Fitting an antibody to a head-tail adaptor protein

This site on a head-tail adaptor protein from Pseudomonadota mixes hydrophobic side chains with both acidic and basic ones. A binder has to cover the greasy surface without stranding a charge or meeting it with one of the same sign. All structures and binding effects described here come from prediction rather than measurement.

Target sequence: MTSPLAGLSRTIGSALSGIFFDAVLYRDAAAAGPNDWTPGAVTTTSYPCKALADAWSAYQIAGGMVAGSDAKVLILAASLSIEPQAGDRVTVRGETYALVSDGGSRPAVMGDPAKALWECRGRR

Starting antibody Fv: VH: EVQLVESGGGLVQPGGSLRLSCAASGFTIDDVTIHWVRQSPGKGLEWVARIIPVFGLIRYADSVKGRFTISADTSKNTAYLQMNSLRAEDTAIYYCSRPDSNGNHGLAYWGQGTLVTVSS VL: DIQMTQSPILLSASVGDRVTITCRASQDIEDDLAWYQQRTNGSPRLLIYSATSLQSGVPSRFSGSRSGTDFTLTISSLQPEDIADYYCQQYWSLPWTFGAGTKVEIK

Modelled complex:
């Protein structure tokens, strides 16, 4: 008997879109400068996606794993054309979350093994 | 055909407990968000709790937090609402509901409801 | 919590009339508003989602509109089967909240 999670990884892109909300990921990048000593303009690129922001558990907050104001930001991988990274910002339902790391053992973004979902730490 | 069928309602004294069931058919509950919404003459329609079974993500209205527990059993394709420490103001018809799969979150499917009466 | 203020509470109209029900959100909810119909002894039925989008199977005489935080459900030509209670609901943030309802009746 296969686990329910195995079936989930085959269908996440289409079956779960109804759980997520319309969102936008923003990424800043410096354009290539006209030469090596002149920095290019900073541009912001927007990437539409499907996301869900929810609170971390009281246990995770009390244990110091995340700050109490941090959110768990889930991004449906099929809905986003790039991989999210620290420094990106995700706007969902009017709240913008900066994707952050704790500077140590807790990365800003974690992919699940099936690459169906990005689990991100978001800070408002 | 998508169906939701609530059961488990009844008459109970204050302080008592009931467990409501929401049996789903025509879809897998892991694919959707399941909501409990109740309706009473005094407060109208009131959102109670939500579970996203695939992720185990649960939220409660403040009025029921600590007293009610939402859960799901994917092997039975059924969601549950365990209601403890019931009060008169919990008297209502309880619906389970889910949104469409098209990415809007309007509650497109509702069961027929189950009546909970809390009275001494 | 976002409060949804719905008016009128009671609406009496004749068959064929244009009927308008309004709902105001206590804060910006963008387009995350739904309208429901509930007939006597029935469950709520989704009519409008995303403020303006007609749910499949709902007659085209129903429509929704938005101006800022003010939302409107319109029935362009009231029919006898439209006797029901009508509710707005925001799904912008939890807890999701409903308007108090509008009873529509035929005079």
């Amino acid at each position: 008997m296969t686990s329910p999670l195995a079936g989930l990884s085959r269908t996440i892109g289409s079956a779960l879109s109804g759980i997520f909300f319309d969102a936008v990921l923003y990424r800043d990048a410096a354009a290539a400068g006209p030469n090596d000593w002149t920095p290019g303009a900073v541009t912001t690129t927007s990437y539409p996606c499907k996301a869900l922001a929810d609170a971390w558990s009281a246990y995770q907050i009390a244990g110091g794993m995340v700050a109490g104001s941090d959110a768990k930001v889930l991004i449906l991988a099929a809905s986003l054309s790039i991989e999210p990274q620290a420094g990106d910002r995700v706007t969902v339902r009017g709240e913008t979350y900066a994707l952050v790391s704790d500077g140590g053992s807790r990365p800003a973004v974690m992919g699940d093994p099936a690459k169906a979902l990005w689990e991100c730490r978001g800070r408002r | 055909e998508v169906q939701l069928v609530e059961s488990g309602g009844g008459l109970v004294q204050p302080g008592g407990s009931l467990r409501l069931s929401c049996a789903a058919s025509g879809f897998t509950i892991d694919d959707v968000t399941i909501h409990w919404v109740r309706q009473s003459p005094g407060k109208g329609l009131e959102w109670v709790a939500r579970i996203i079974p695939v992720f185990g993500l649960i939220r409660y209205a403040d009025s029921v937090k600590g007293r009610f527990t939402i859960s799901a059993d994917t092997s039975k394709n059924t969601a549950y609402l365990q209601m403890n420490s019931l009060r008169a103001e919990d008297t209502a018809i309880y619906y389970c509901s889910r949104p469409d799969s098209n990415g809007n979150h309007g509650l497109a499917y509702w069961g027929q409801g189950t009546l909970v009466t809390v009275s001494s | 919590d976002i409060q949804m203020t719905q008016s009128p509470i009671l609406l009496s109209a004749s068959v064929g009339d244009r009927v308008t029900i309004t709902c105001r959100a206590s804060q910006d909810i963008e387009d995350d508003l739904a309208w429901y119909q509930q007939r006597t002894n029935g469950s709520p039925r989704l009519l409008i989602y995303s403020a303006t989008s007609l749910q499949s199977g709902v007659p085209s005489r129903f429509s929704g509109s938005r101006s800022g935080t003010d939302f409107t459900l319109t029935i362009s030509s009231l029919q006898p089967e439209d006797i029901a209670d009508y509710y707005c609901q925001q799904y912008w943030s939890l807890p999701w909240t409903f308007g108090a309802g509008t009873k529509v009746e035929i005079k």

HC and LC mark the binder's heavy and light chains, each numbered sequentially. Initially, HC F55 rests against target F20, L74 and L117, and HC R50 and R59 form salt bridges with target D54. HC H105 lies on target I19 and F21 and hydrogen bonds to the F20 backbone, while LC W92 covers target R93 and G94. Each trial modifies the template, meaning the best design so far.

The first trial changes F to L at HC position 55 and Y to R at LC position 91. Predicted affinity falls sharply, and no reliable pose emerges. Leucine offers less surface to the target's hydrophobic patch, and the new arginine replaces a residue grazing target R93, risking repulsion. Either could be responsible.

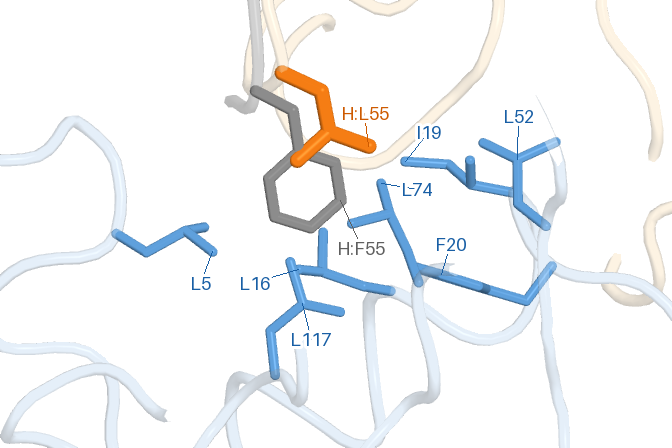
F to L at HC position 55 near target F20, L74 and L117, with the old side chain gray, the new one orange and target residues blue. These views use one predicted model apiece and draw its polar contacts as dashes; the text counts only contacts that most of the models share.

Next come D to E at position 100, G to T at position 103 and N to H at position 104, all in HC CDR3. The calculation strongly disfavors them and cannot place the binder with confidence. HC D100 and G103 only brush the target around G18, and HC N104 has no steady partner, so the contacts explain little.

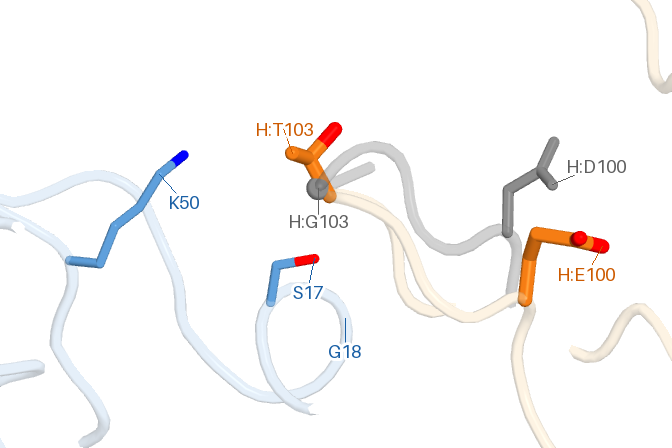
G to T at HC position 103 and D to E at HC position 100, with target S17, G18 and K50.

With I to V at HC position 52 and S to N at HC position 101, predicted affinity falls. In the template, HC I52 contacts target I19 and HC S101 makes a backbone hydrogen bond with target S17. Either might suffer, but the variant's pose is too uncertain to tell.

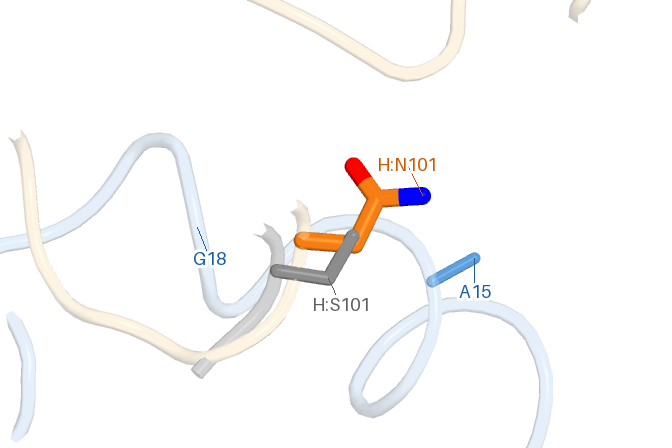
S to N at HC position 101, with target A15 and G18.

Changing D to Q at HC position 100 and H to Y at HC position 105 is heavily disfavored by the calculation. No dependable pose results. The histidine combines packing with a hydrogen bond to the target F20 backbone, an arrangement the larger tyrosine may not reproduce.

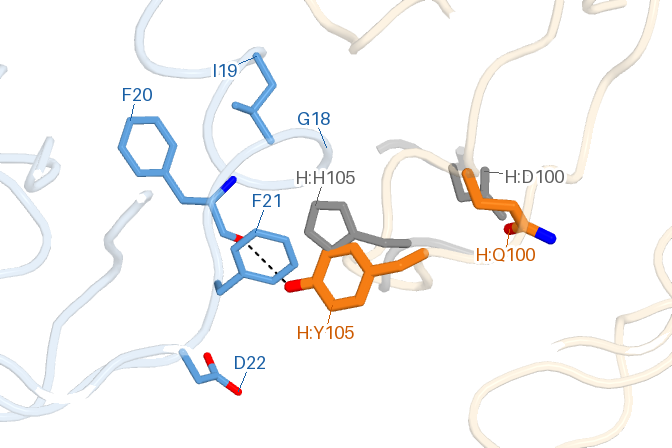
H to Y at HC position 105 and D to Q at HC position 100, with target G18 through D22.

The next trial combines R to E at HC position 50, L to I at HC position 57 and W to Y at LC position 92. Predicted affinity rises, and this becomes the template. HC position 50 switches salt bridge partners from target D54 to R93, and HC I57 packs against target L52 and D54, which leucine only skimmed. LC Y92 keeps the contact with target G94 but gives up R93, now contacted by LC L94, while LC W96 meets target F21. Together these gains apparently outweigh having HC R59 near the like-charged target R93.

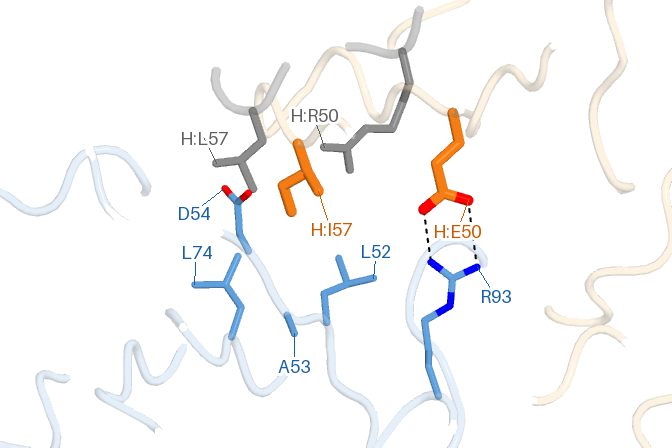
L to I at HC position 57 and R to E at HC position 50, with target L52, D54 and R93.

G to A at HC position 106 and W to Y at LC position 96 follow. The calculation favors the pair, and both carry forward. LC position 96 trades packing on target F21 for a hydrogen bond to target R93, giving that arginine another polar partner. This is the likelier source of the gain, since HC position 106 has no steady target contact before or after.

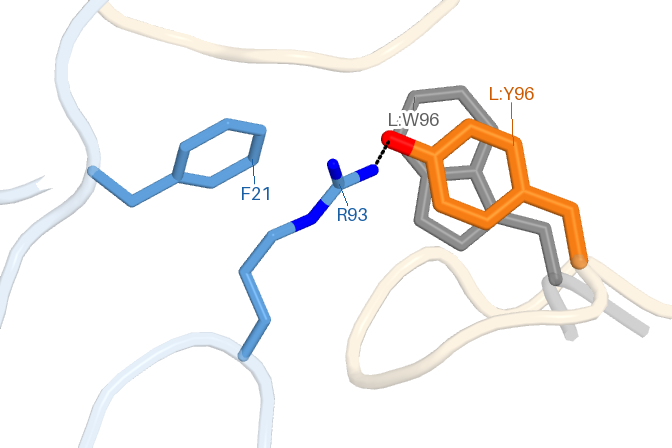
W to Y at LC position 96, with target F21 and R93.

For F to L at HC position 55, H to P at HC position 105 and Y to I at LC position 96, predicted affinity drops steeply. The model settles on no trustworthy pose. HC F55, by now also touching target L5 and L52, loses its ring, and neither proline nor isoleucine has a side chain capable of hydrogen bonding.

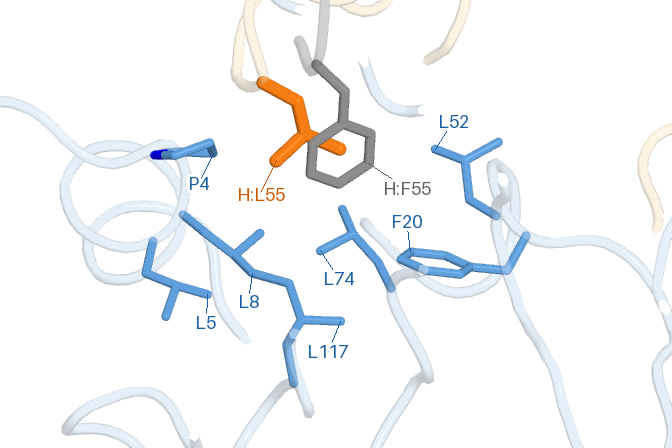
F to L at HC position 55, with target L5, F20, L52, L74 and L117.

G to M at HC position 103 with S to G at LC position 93 brings a large fall in predicted affinity. Methionine loses glycine's light touch on target G18 and F20, the new LC glycine still grazes target R93, and HC I52 comes away from target L52. Altered loop shapes could explain so large an effect.

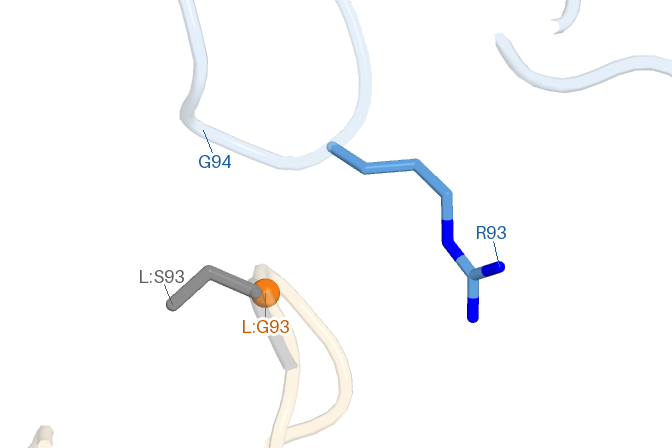
S to G at LC position 93, with target R93 and G94.

The calculation strongly disfavors F to D at HC position 55 together with R to I at HC position 59. The binding mode becomes uncertain. Burying a carboxylate in the hydrophobic patch should be costly, and HC R59's hydrogen bond to the target A53 backbone is also at stake.

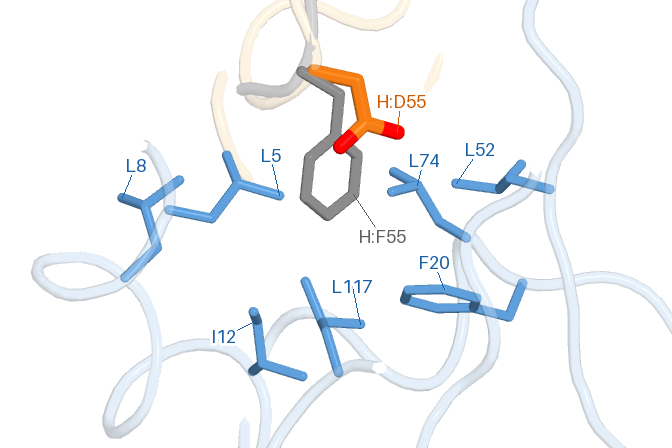
F to D at HC position 55, laid onto the earlier design's pose, with target F20, L52, L74 and L117.

Another trial makes E to R at HC position 50, F to L at HC position 55 and L to S at LC position 94. Predicted affinity plunges, leaving no credible pose. The replacements remove the acid paired with target R93, shrink the side chain in the hydrophobic patch and take away the leucine lying against R93.

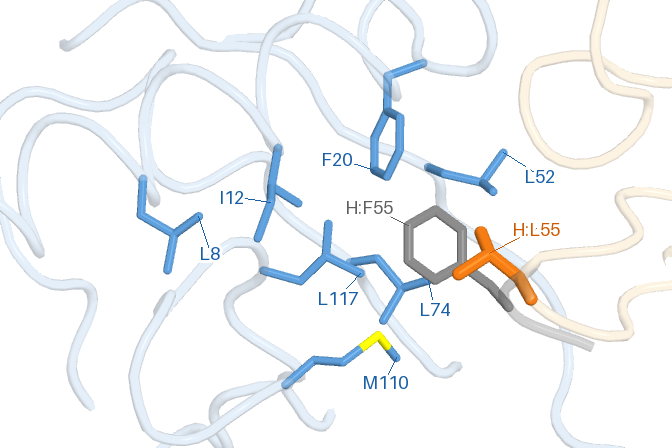
F to L at HC position 55, with target F20, L52, L74 and L117.

With F to Y at position 55, R to V at position 59 and G to T at position 103, all HC, predicted affinity falls a long way. Tyrosine still occupies the patch, but the pose shifts and HC V54 leaves target L16. HC V59 lacks the hydrogen bond to target A53, and HC T103 finds no steady partner. The added hydroxyl may suit the patch poorly, though its effect is not isolated.

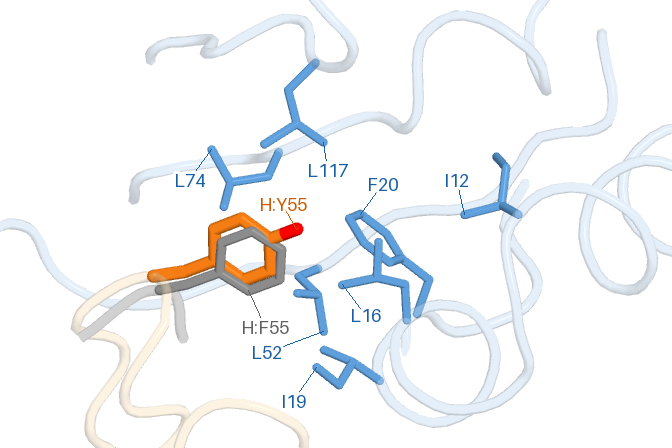
F to Y at HC position 55, with target L16, I19, F20, L52, L74 and L117.

S to V at LC position 93 and L to P at LC position 94 are strongly disfavored by the calculation. Both new residues pack against target R93, while HC F55 loses target L5. The contacts do not readily account for the penalty, though proline may constrain the loop awkwardly.

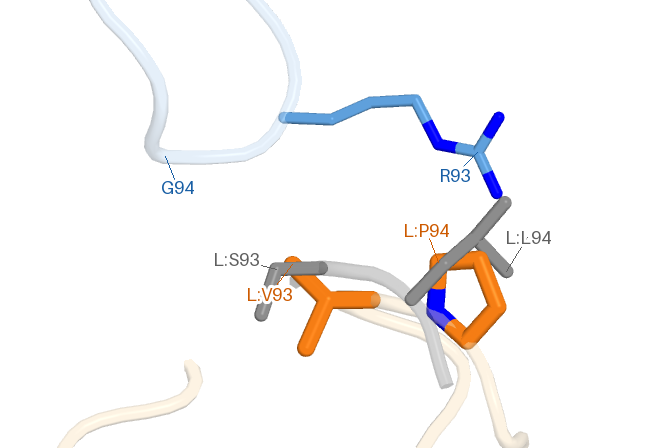
S to V at LC position 93 and L to P at LC position 94, with target R93 and G94.

After I to V at HC position 58, R to M at HC position 59 and Y to G at LC position 92, predicted affinity holds about level. The template stays. HC position 58 has no steady contact either way, the hydrogen bond to target A53 disappears, and packing on target G94 dwindles. Those interactions appear dispensable, at least in this combination.

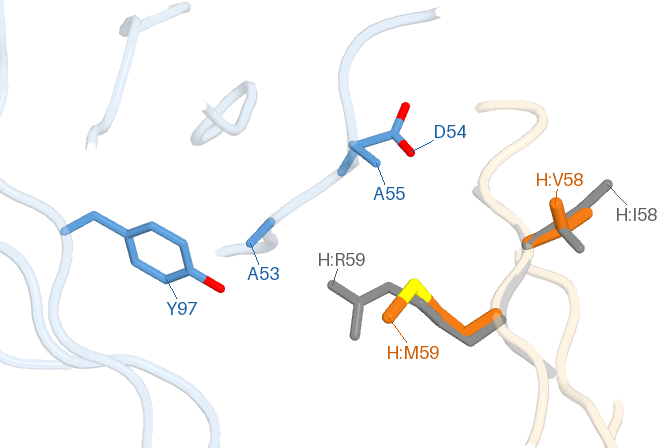
R to M at HC position 59 and I to V at HC position 58, with target A53, D54 and A55.

D to N at HC position 31 plus E to D at HC position 50 lowers predicted affinity greatly, with no convincing pose. Aspartate keeps the charge but may be too short to reach target R93. Neutralizing HC D31, which lies against target A15, could also contribute.

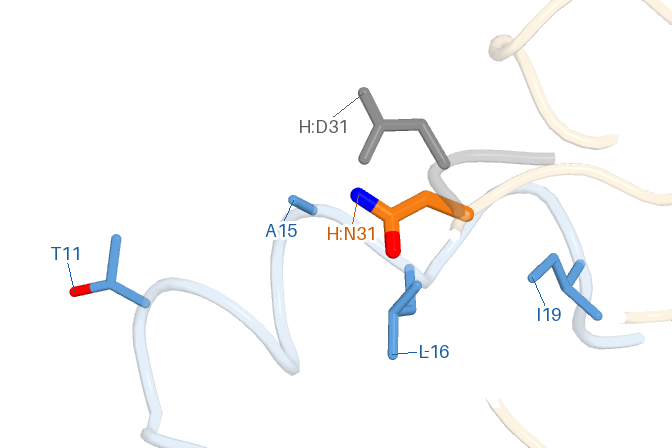
D to N at HC position 31, with target T11, A15, L16 and I19.

With T to I at HC position 33 and D to E at HC position 100, predicted affinity rises, and both enter the template. Threonine only skims target I19, whereas isoleucine packs against I19 and F21. This better hydrophobic match probably explains the gain, despite HC F55 losing target L5, as HC position 100 has no steady contact in either design.

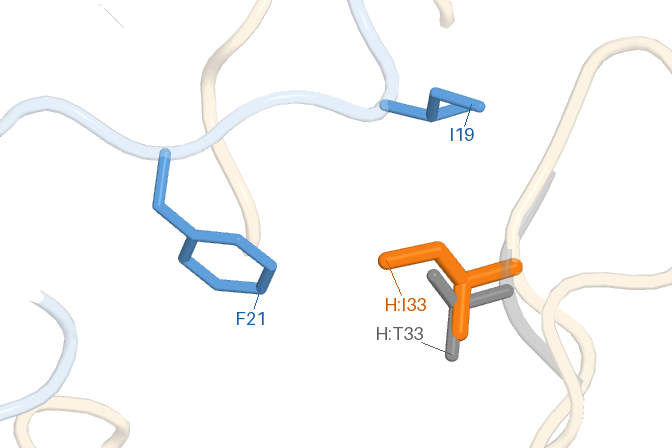
T to I at HC position 33, with target I19 and F21.

The calculation disfavors I to L at HC position 57 combined with S to D at HC position 101. Leucine retains target D54 but loses L52, suggesting that isoleucine's branching fits better. HC position 101 just brushes target G18 either way, although its new charge may matter.

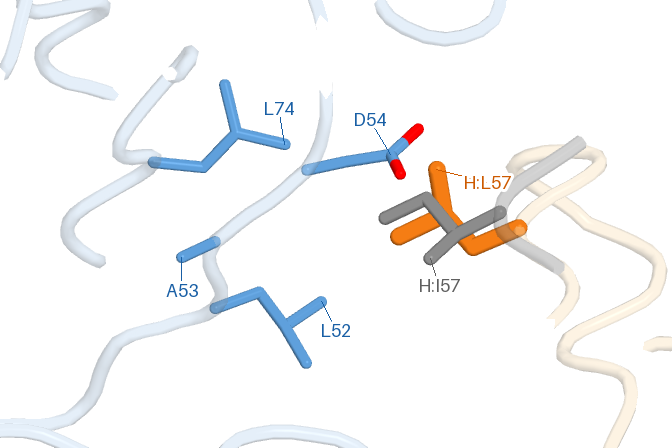
I to L at HC position 57, with target L52, A53, D54 and L74.

E to R at HC position 50 with I to L at HC position 57 sends predicted affinity far down. HC R50 pairs with target D54 again, and LC D32 takes up target R93. However, HC L57 loses target L52, HC I33 loses F21, HC F55 loses I19, and HC R59 loses its bond to A53. The new salt bridges apparently cannot repay those losses.

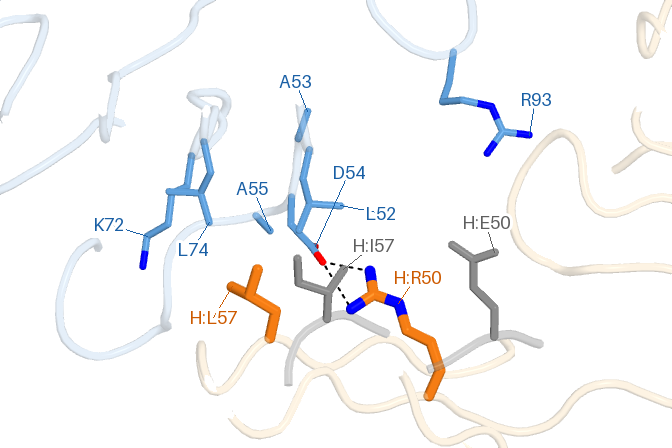
I to L at HC position 57 and E to R at HC position 50, with target L52, D54 and R93.

The best design overall carries HC I33, E50, I57, E100 and A106 with LC Y92 and Y96. The calculation favors it far above the start, with moderate confidence in its interface.

Final sequence: VH: EVQLVESGGGLVQPGGSLRLSCAASGFTIDDVIIHWVRQSPGKGLEWVAEIIPVFGIIRYADSVKGRFTISADTSKNTAYLQMNSLRAEDTAIYYCSRPESNGNHALAYWGQGTLVTVSS VL: DIQMTQSPILLSASVGDRVTITCRASQDIEDDLAWYQQRTNGSPRLLIYSATSLQSGVPSRFSGSRSGTDFTLTISSLQPEDIADYYCQQYYSLPYTFGAGTKVEIK

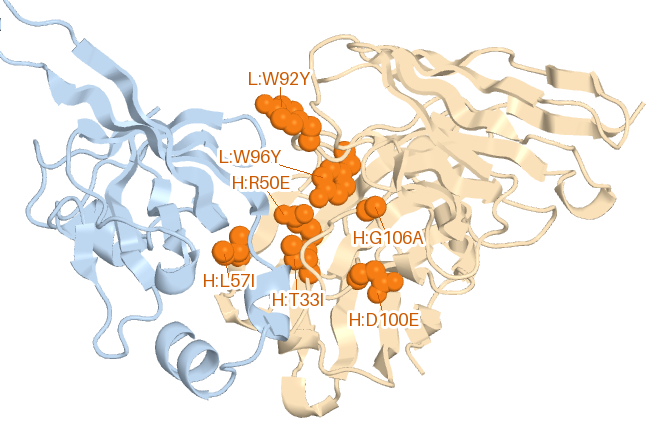
The final complex, with the target pale blue, the binder pale orange and side chains that differ from the start as orange spheres.

For this target, the predictions favor broad hydrophobic coverage, with phenylalanine at HC 55 against target I19, F20, L52, L74 and L117. Around it, isoleucine at HC 33 covers target I19 and F21, HC I52 and I57 meet L52, and HC V54 meets L16. Histidine at HC 105 supplies both packing and a hydrogen bond to the target backbone. Target R93 is best served by a long acid at HC 50, a tyrosine hydrogen bond from LC 96 and packing from LC L94, while HC 59 and LC 92 look more forgiving.

The predictions argue against replacing HC F55 or H105, shortening or reversing the charged side chain at HC 50 in the final arrangement, enlarging HC G103, and reshaping LC 93 and 94. Because replacements always came in groups, these preferences remain inferences.